Antibody design against a putative quinol monooxygenase

The target is a putative quinol monooxygenase from Acinetobacter, possibly one domain of it. Its binding site spans a helical face rich in phenylalanine and the neighboring strands.

Target sequence: MNNIYIIATMHFLDVNKDELHRELSSIVELSRAESGNIRYDLHQDQLNKNSFVFYEVWEDETTLNTHKTSQHFQDFFAFVNKHATDVTIKNLSLFEL

Starting antibody Fv: VH: EVQLVESGGGLVQPGGSLRLSCATSGYDSDDYRTHWVRQAPGKGLEWVASILESNGYTNYNQRFKGRFTISLDKSKRTAYLQMNSLRAEDTAVYYCASDDDLAFEYWGQGTLVTVSS VL: DIQMTQSPSSLSASVGDRVTITCRASQSIQLMFVEIIHWYQQKPGKAPKVLISYTDPLQSGVPSRFSGSGSGTDFTLTISSLQPEDFATYYCQHYFLARYTFGQGTKVEIK

Co-folded model of the target and the binder:
């Protein structure tokens, strides 16, 4: 089984904090509810409170593609496109020793 | 039907200033961006700047930051491009364009700016 | 800064020919797992019009002979059977977080 590992870093500026919290809570809750989601963890940078890091693990490419077509992903995509000042996505392989 | 109409082009001397206008009509919401895109004679398209109607958030091609300023009058649904310290190489047709789905779906007719002695 | 390099800069072709235009991005950048490349057609004296948004979906009213593809840094626009109305200049455009970069254009001329 080739799990998909992702780190996504996002920085937001000039967005209402309650709105940001609602959007982040929604994407985390709904993504965790997907049957192919193994992990969906949101972190906030300790020094830059506008920076957030997602650590995601998906069962396979099919389950990740299902996520990308979901309504909650599309809604969050629109929010990120409107409000983020930077987005970085790293696709990772598990380094097996 | 979304329409964009540019105005304010003309002849200006090097070092001069000019303000272009882009009047927008036909959108049902303010969730769209207005862009300025220029095209020098015989050359390609060059994105200049954008402004989001809903909150006035601006972005610039770094080549023009400091000389060109995009602004908005929400009450008129009109975006402006203030161009200062104009040079001969700024001679171009200036288009306004808009998007509410990332691609520039709607374009104006263009307004010619000529910078010449 | 993302730069977009189109190839070729110009080409001559006949009606009925298959034409392929490529764009290469200076690096691969995705907004939420989506590379965002648009294709525009421009005829002389006219404003550009969008042909393809998001790399491959055709815009409404665009003939099916146009197709887009690509990922990573390499993207293509294909015209499967060139028609007289297709002689124009074509531009790719990269988008990322309110930043836009046009390629330099590809002029398609009558041979």
């Amino acid at each position: 089984m080739n799990n998909i590992y992702i780190i996504a870093t996002m920085h937001f500026l000039d967005v209402n904090k309650d709105e940001l919290h609602r959007e982040l809570s929604s994407i985390v809750e709904l993504s965790r509810a997907e049957s192919g989601n193994i992990r969906y963890d949101l972190h906030q940078d300790q020094l830059n409170k506008n920076s957030f890091v997602f650590y995601e693990v998906w069962e396979d490419e099919t389950t990740l593609n299902t996520h990308k077509t979901s309504q909650h992903f599309q809604d969050f995509f629109a929010f990120v496109n409107k409000h983020a000042t930077d987005v970085t996505i790293k696709n990772l392989s598990l380094f097996e020793l | 039907e979304v329409q964009l109409v540019e105005s304010g082009g003309g002849l200006v001397q090097p070092g001069g200033s000019l303000r272009l206008s882009c009047a927008t009509s036909g959108y049902d919401s303010d969730d769209y961006r207005t862009h300025w895109v220029r095209q020098a004679p015989g050359k390609g398209l060059e994105w200049v700047a954008s402004i989001l109607e809903s909150n006035g958030y601006t972005n610039y091609n770094q080549r023009f930051k400091g000389r060109f300023t995009i602004s908005l009058d929400k009450s008129k649904r009109t975006a402006y491009l203030q161009m200062n310290s104009l040079r001969a190489e700024d001679t171009a047709v200036y288009y306004c364009a808009s998007d509410d789905d990332l691609a520039f779906e709607y374009w104006g007719q263009g307004t010619l700016v000529t910078v010449s002695s | 800064d993302i730069q977009m390099t189109q190839s070729p800069s110009s080409l001559s072709a006949s009606v009925g020919d298959r034409v392929t235009i490529t764009c290469r991005a200076s690096q691969s950048i995705q907004l939420m797992f989506v590379e965002i490349i648009h294709w525009y057609q421009q005829k002389p004296g006219k404003a550009p019009k969008v042909l393809i948004s998001y790399t491959d979906p055709l815009q409404s009213g665009v003939p099916s002979r146009f197709s887009g593809s690509g990922s990573g840094t390499d993207f293509t626009l294909t015209i499967s059977s060139l028609q007289p109305e297709d002689f124009a200049t074509y531009y790719c455009q990269h988008y990322f977080l309110a930043r836009y970069t046009f390629g330099q254009g590809t002029k398609v001329e009558i041979k």

All structures and binding effects here are predictions from computer-built interfaces, not measurements. Antibody residues are marked HC (heavy chain) or LC (light chain) and numbered sequentially along each chain; unmarked residues are the target's. Each design modifies the template, the best design so far.

1. What do LC Met32Leu in CDR-L1 and LC Ala98Arg in CDR-L3 do? Prediction: the design is expected to be a stronger binder and becomes the template. LC Leu32 keeps methionine's hydrophobic contacts with Phe73, Phe77 and Val80 but loses Met10 and Phe76. LC Arg98 hydrogen-bonds to the backbone of Asn81 and Ala84, where alanine made no lasting contact. Those bonds may help, though neither swap is tested alone.

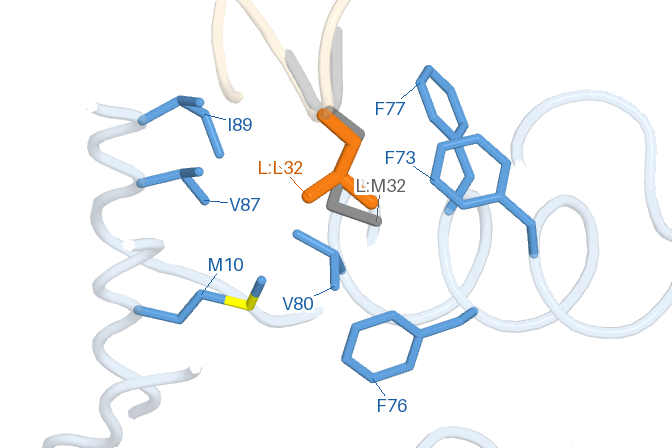
LC Met32Leu near Met10, Phe73, Phe77 and Val80, with the old side chain gray, the new orange and target residues blue. Each close-up shows one of several predicted models, with close polar atoms joined by dashes; the discussion ignores those that don't recur across predictions.

2. How does HC Arg33Tyr in CDR-H1 fare with LC Arg98Gly? Prediction: a much weaker binder is expected, and the template stays. HC Arg33 only grazed Lys82, while LC Arg98 made backbone hydrogen bonds that a glycine, lacking a side chain, cannot reproduce. No reliable pose emerges to show the new contacts.

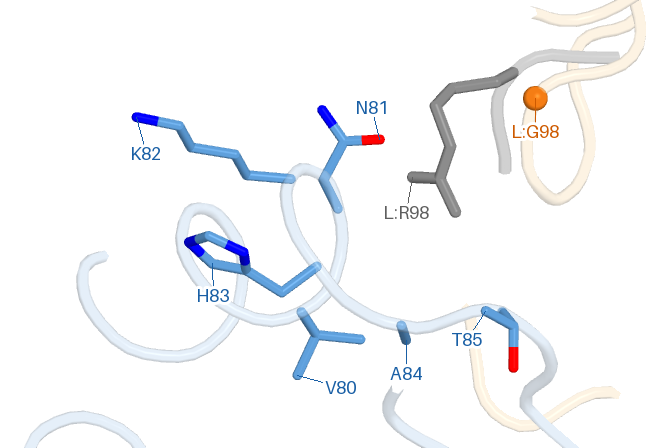
LC Arg98Gly overlaid on the template's pose, near Asn81 and Ala84.

3. What follows from LC Val34Phe in CDR-L1 and LC Arg99Leu in CDR-L3? Prediction: this pair is expected to give a much weaker binder and is dropped. LC Val34 brushed Phe77, and LC Arg99 had no consistent target contact. The larger ring might crowd Phe77, but the pose is too uncertain to tell.

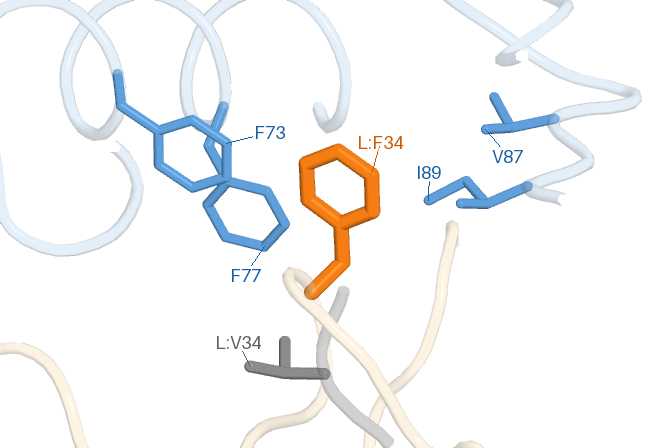
LC Val34Phe near Phe73 and Phe77.

4. What about HC Arg33Ser, HC Tyr57Val in CDR-H2, LC Phe33Trp in CDR-L1 and LC Phe96Lys in CDR-L3? Prediction: the combination is expected to be a weaker binder, so the template holds. LC Trp33 keeps the contacts with Ile6, Lys68, Phe73 and Ile89, and HC Val57 still meets Asp14. HC Ser33 makes no steady contact, and charged LC Lys96 gives up phenylalanine's packing on Val87. Despite some new packing elsewhere, LC Tyr95 and LC Arg98 lose their hydrogen bonds, a plausible cost.

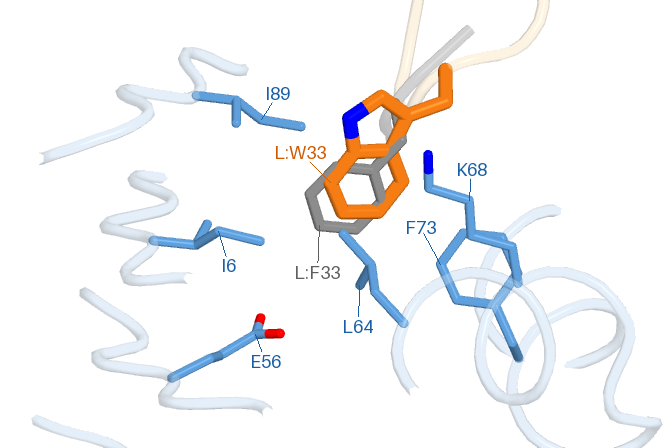
LC Phe33Trp near Ile6, Lys68, Phe73 and Ile89.

5. What does HC Arg33Phe do alone? Prediction: it is expected to make a weaker binder and is not kept. Arginine's faint touch on Lys82 disappears. So small a change in contacts explains little, but this polar patch may suit a flexible hydrogen-bond donor better than a ring.

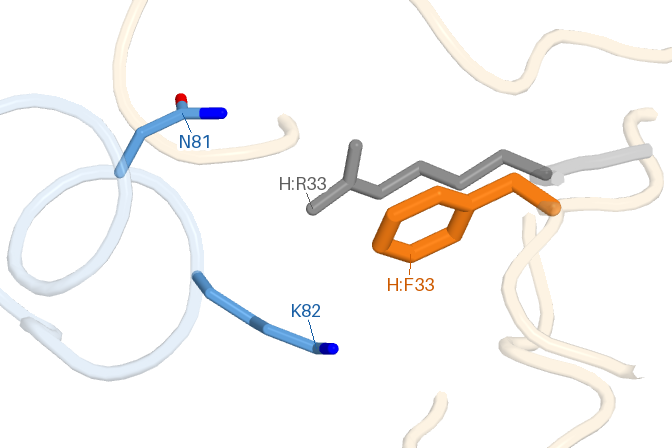
HC Arg33Phe near Asn81 and Lys82.

6. How do LC Phe33Trp, LC Val34Ile and LC Ile36Val, all in CDR-L1, fare with LC Arg98Asn? Prediction: a stronger binder is expected, and all four enter the template. The larger ring of LC Trp33 now adds Leu64 to its contacts. LC Ile34 rests against Phe77, which valine only brushed, while LC Val36 stays as marginal as its predecessor. LC Asn98 gives up arginine's backbone bonds, and LC Tyr95 leaves Asn81, but HC Arg33 now hydrogen-bonds to Asn81 and its backbone. Fuller hydrophobic packing may contribute, though no swap is isolated.

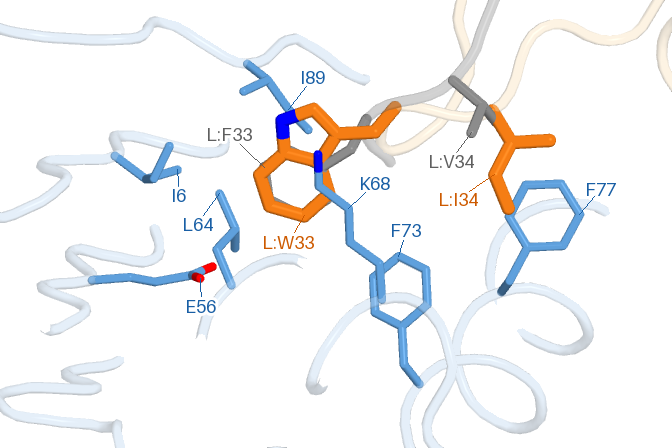
LC Phe33Trp and LC Val34Ile near Ile6, Leu64, Phe73 and Phe77.

7. What is the effect of HC Arg33Gly? Prediction: this design is expected to be a much weaker binder, leaving the template unchanged. Glycine removes the side chain that bonded to Asn81, and no dependable pose remains. As the only swap, it suggests that the arginine helps anchor the interface.

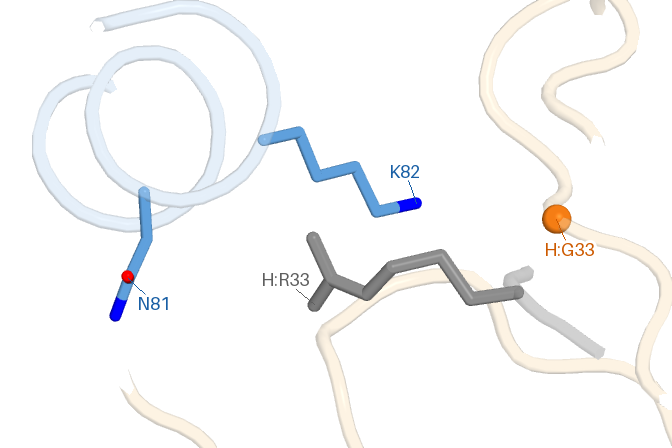
HC Arg33Gly near Asn81 and Lys82.

8. What happens with HC Asn55Ser in CDR-H2, HC Leu102Ala in CDR-H3, and LC Phe96Asn and LC Leu97Phe in CDR-L3? Prediction: the set is expected to be a much weaker binder and is discarded. HC Leu102 lay against Phe77 and Asn81, and LC Leu97 against Thr85 and Asp86; the other two made only glancing contacts. Shrinking one leucine and enlarging the other may spoil the fit, but the new pose is unresolved.

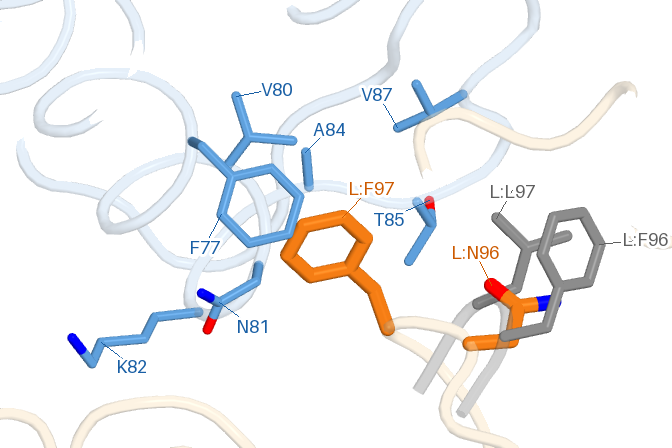
LC Leu97Phe and LC Phe96Asn overlaid on the template's pose, near Thr85 and Val87.

9. What comes of HC Arg33Leu, HC Asp100Gly in CDR-H3, HC Leu102Ile, and LC Tyr54Glu in CDR-L2? Prediction: a weaker binder is expected, so the template stands. HC Leu33 cannot make arginine's bonds to Asn81, and HC Gly100 loses a backbone hydrogen bond to Lys82. HC Ile102 keeps Phe77 but trades Asn81 for Ala78. Charged LC Glu54 abandons tyrosine's packing on Phe77 and just reaches Gln74. Any of these losses could matter.

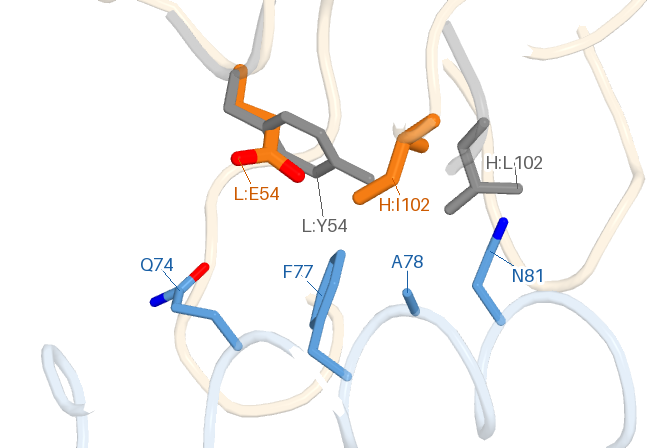
HC Leu102Ile and LC Tyr54Glu near Gln74, Phe77 and Ala78, with the old binder overlaid on the new pose.

10. How does HC Leu52Ile in CDR-H2 combine with LC Asn98Val? Prediction: together they are expected to make a much weaker binder, and neither is kept. HC Leu52 sat against Lys82, while LC Asn98 skimmed Asn81, Ala84 and Thr85. Both replacements branch close to the backbone and may fit poorly, but no trustworthy pose confirms this.

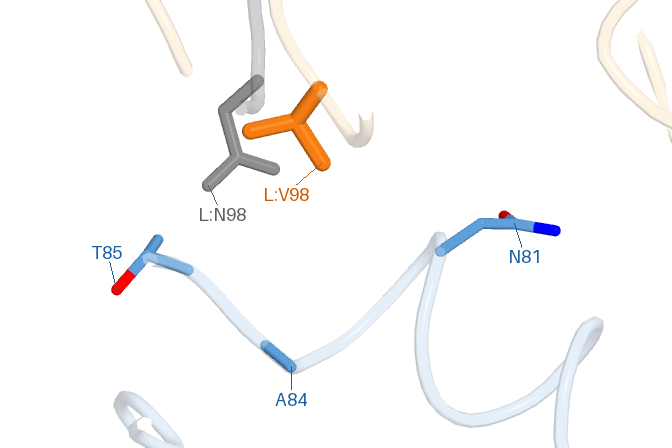
LC Asn98Val overlaid on the template's pose, near Asn81, Ala84 and Thr85.

11. What does HC Tyr57Val do by itself? Prediction: the result is expected to be a stronger binder and becomes the template. Valine keeps tyrosine's contact with Asp14 but releases Leu13, and LC Tyr95 packs against Asn81 again. The smaller side chain may let the antibody settle better. Design 4 included this swap too, showing how a group can mask a useful change.

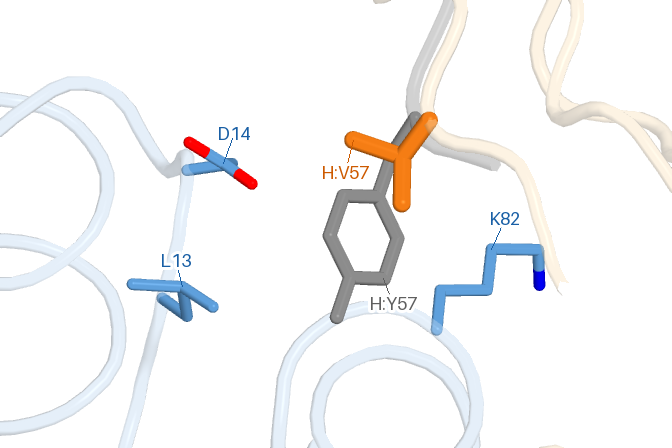
HC Tyr57Val near Leu13 and Asp14.

12. What about HC Asp31Val in CDR-H1, LC Leu31Phe in CDR-L1, LC Tyr54Val, and LC Tyr95Gln in CDR-L3? Prediction: this design is expected to be a much weaker binder and is set aside. Valine cannot replace the salt bridge from HC Asp31 to Lys82. LC Leu31 and LC Tyr54 both packed against Phe77, and LC Tyr95 bonded to the Asn81 backbone. With no credible pose, the loss cannot be apportioned.

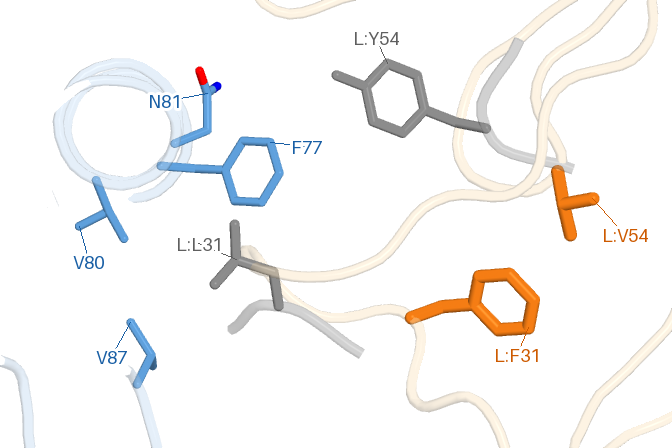
LC Leu31Phe and LC Tyr54Val overlaid on the template's pose, near Phe77, Asn81 and Val87.

13. How do LC Tyr95Ala and LC Asn98Arg fare? Prediction: a much weaker binder is expected, and the template remains. Alanine removes the ring and hydroxyl that engaged Asn81, while arginine replaces an asparagine now bonded to the Ala84 backbone. The new pose is uncertain. Since LC Arg98 served in an earlier template, the lost tyrosine is the likelier cause.

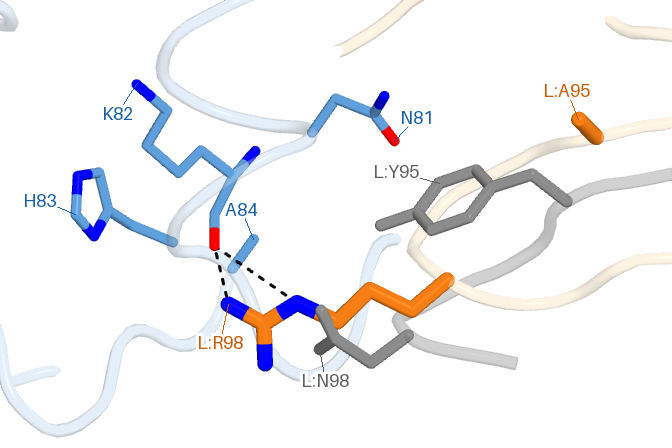
LC Asn98Arg and LC Tyr95Ala near Asn81 and Ala84.

14. What follows from HC Asn55Lys, HC Leu102Asp, LC Trp33Tyr and LC Ile34Met? Prediction: these are expected to yield a much weaker binder and are not adopted. HC Asn55 bonded to the Asp14 backbone, LC Trp33 lay among Ile6, Lys68, Phe73 and Ile89, and the other two packed against Phe77. A charged aspartate beside that ring is one possible penalty, though no firm pose emerges.

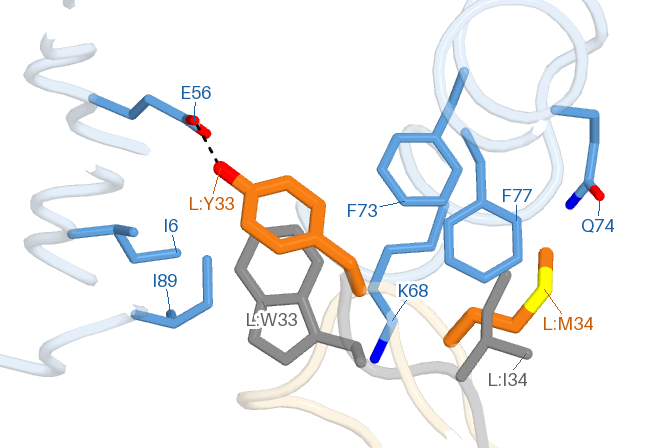
LC Trp33Tyr and LC Ile34Met near Ile6, Phe73, Phe77 and Ile89.

15. What happens when HC Leu52Ile joins LC Tyr95Ala? Prediction: the pair is expected to be a much weaker binder, so the template stays. HC Ile52 still meets Lys82, but LC Ala95 loses its hold on Asn81 and the pose shifts. HC Arg33 loses a hydrogen bond to Asn81, and LC Leu31 leaves Phe77 and Asn81. The tyrosine may brace this region, although neither swap is tested alone.

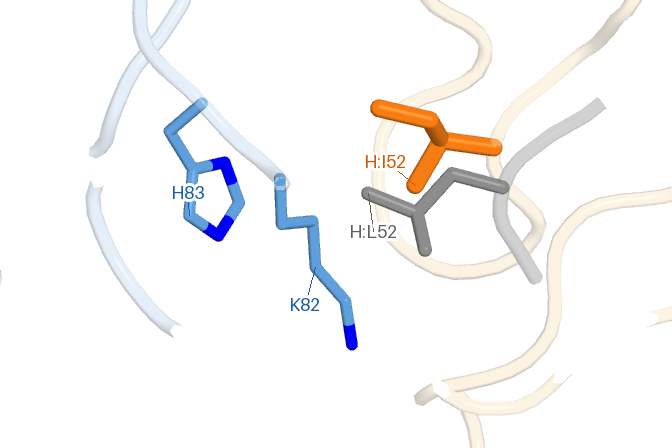
HC Leu52Ile near Lys82 and His83.

Design 11 is the best overall, carrying HC Tyr57Val, LC Met32Leu, LC Phe33Trp, LC Val34Ile, LC Ile36Val and LC Ala98Asn. It is expected to be a much stronger binder than the start, with moderate confidence in its modelled interface.

Final sequence: VH: EVQLVESGGGLVQPGGSLRLSCATSGYDSDDYRTHWVRQAPGKGLEWVASILESNGVTNYNQRFKGRFTISLDKSKRTAYLQMNSLRAEDTAVYYCASDDDLAFEYWGQGTLVTVSS VL: DIQMTQSPSSLSASVGDRVTITCRASQSIQLLWIEVIHWYQQKPGKAPKVLISYTDPLQSGVPSRFSGSGSGTDFTLTISSLQPEDFATYYCQHYFLNRYTFGQGTKVEIK

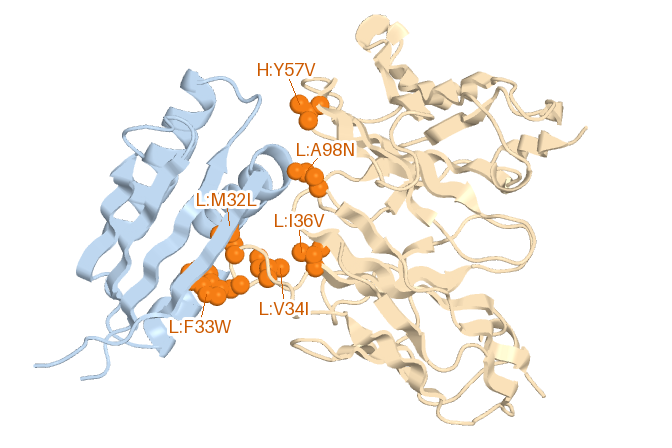
The final complex, with the target pale blue, the binder pale orange and side chains that differ from the start as orange spheres.

The predictions favor hydrophobic cover for the target's aromatic face. A large ring at LC 33 meets Ile6, Phe73 and Ile89, while aliphatic side chains at LC 31, LC 32, LC 34 and HC 102 join LC Tyr54 around Phe77. LC Leu97 covers Thr85 through Val87.

At the polar edge, they favor hydrogen-bonding partners: HC Arg33 and LC Tyr95 for Asn81, and LC Asn98 for the Ala84 backbone. Lys82 pairs with acidic HC Asp31 and lies against HC Leu52. Beside Asp14, valine is preferred to tyrosine at HC 57.

The clearest change to avoid is replacing HC Arg33. The predictions also disfavor removing LC Tyr95 or placing acidic side chains beside Phe77, though that evidence comes only from combined swaps.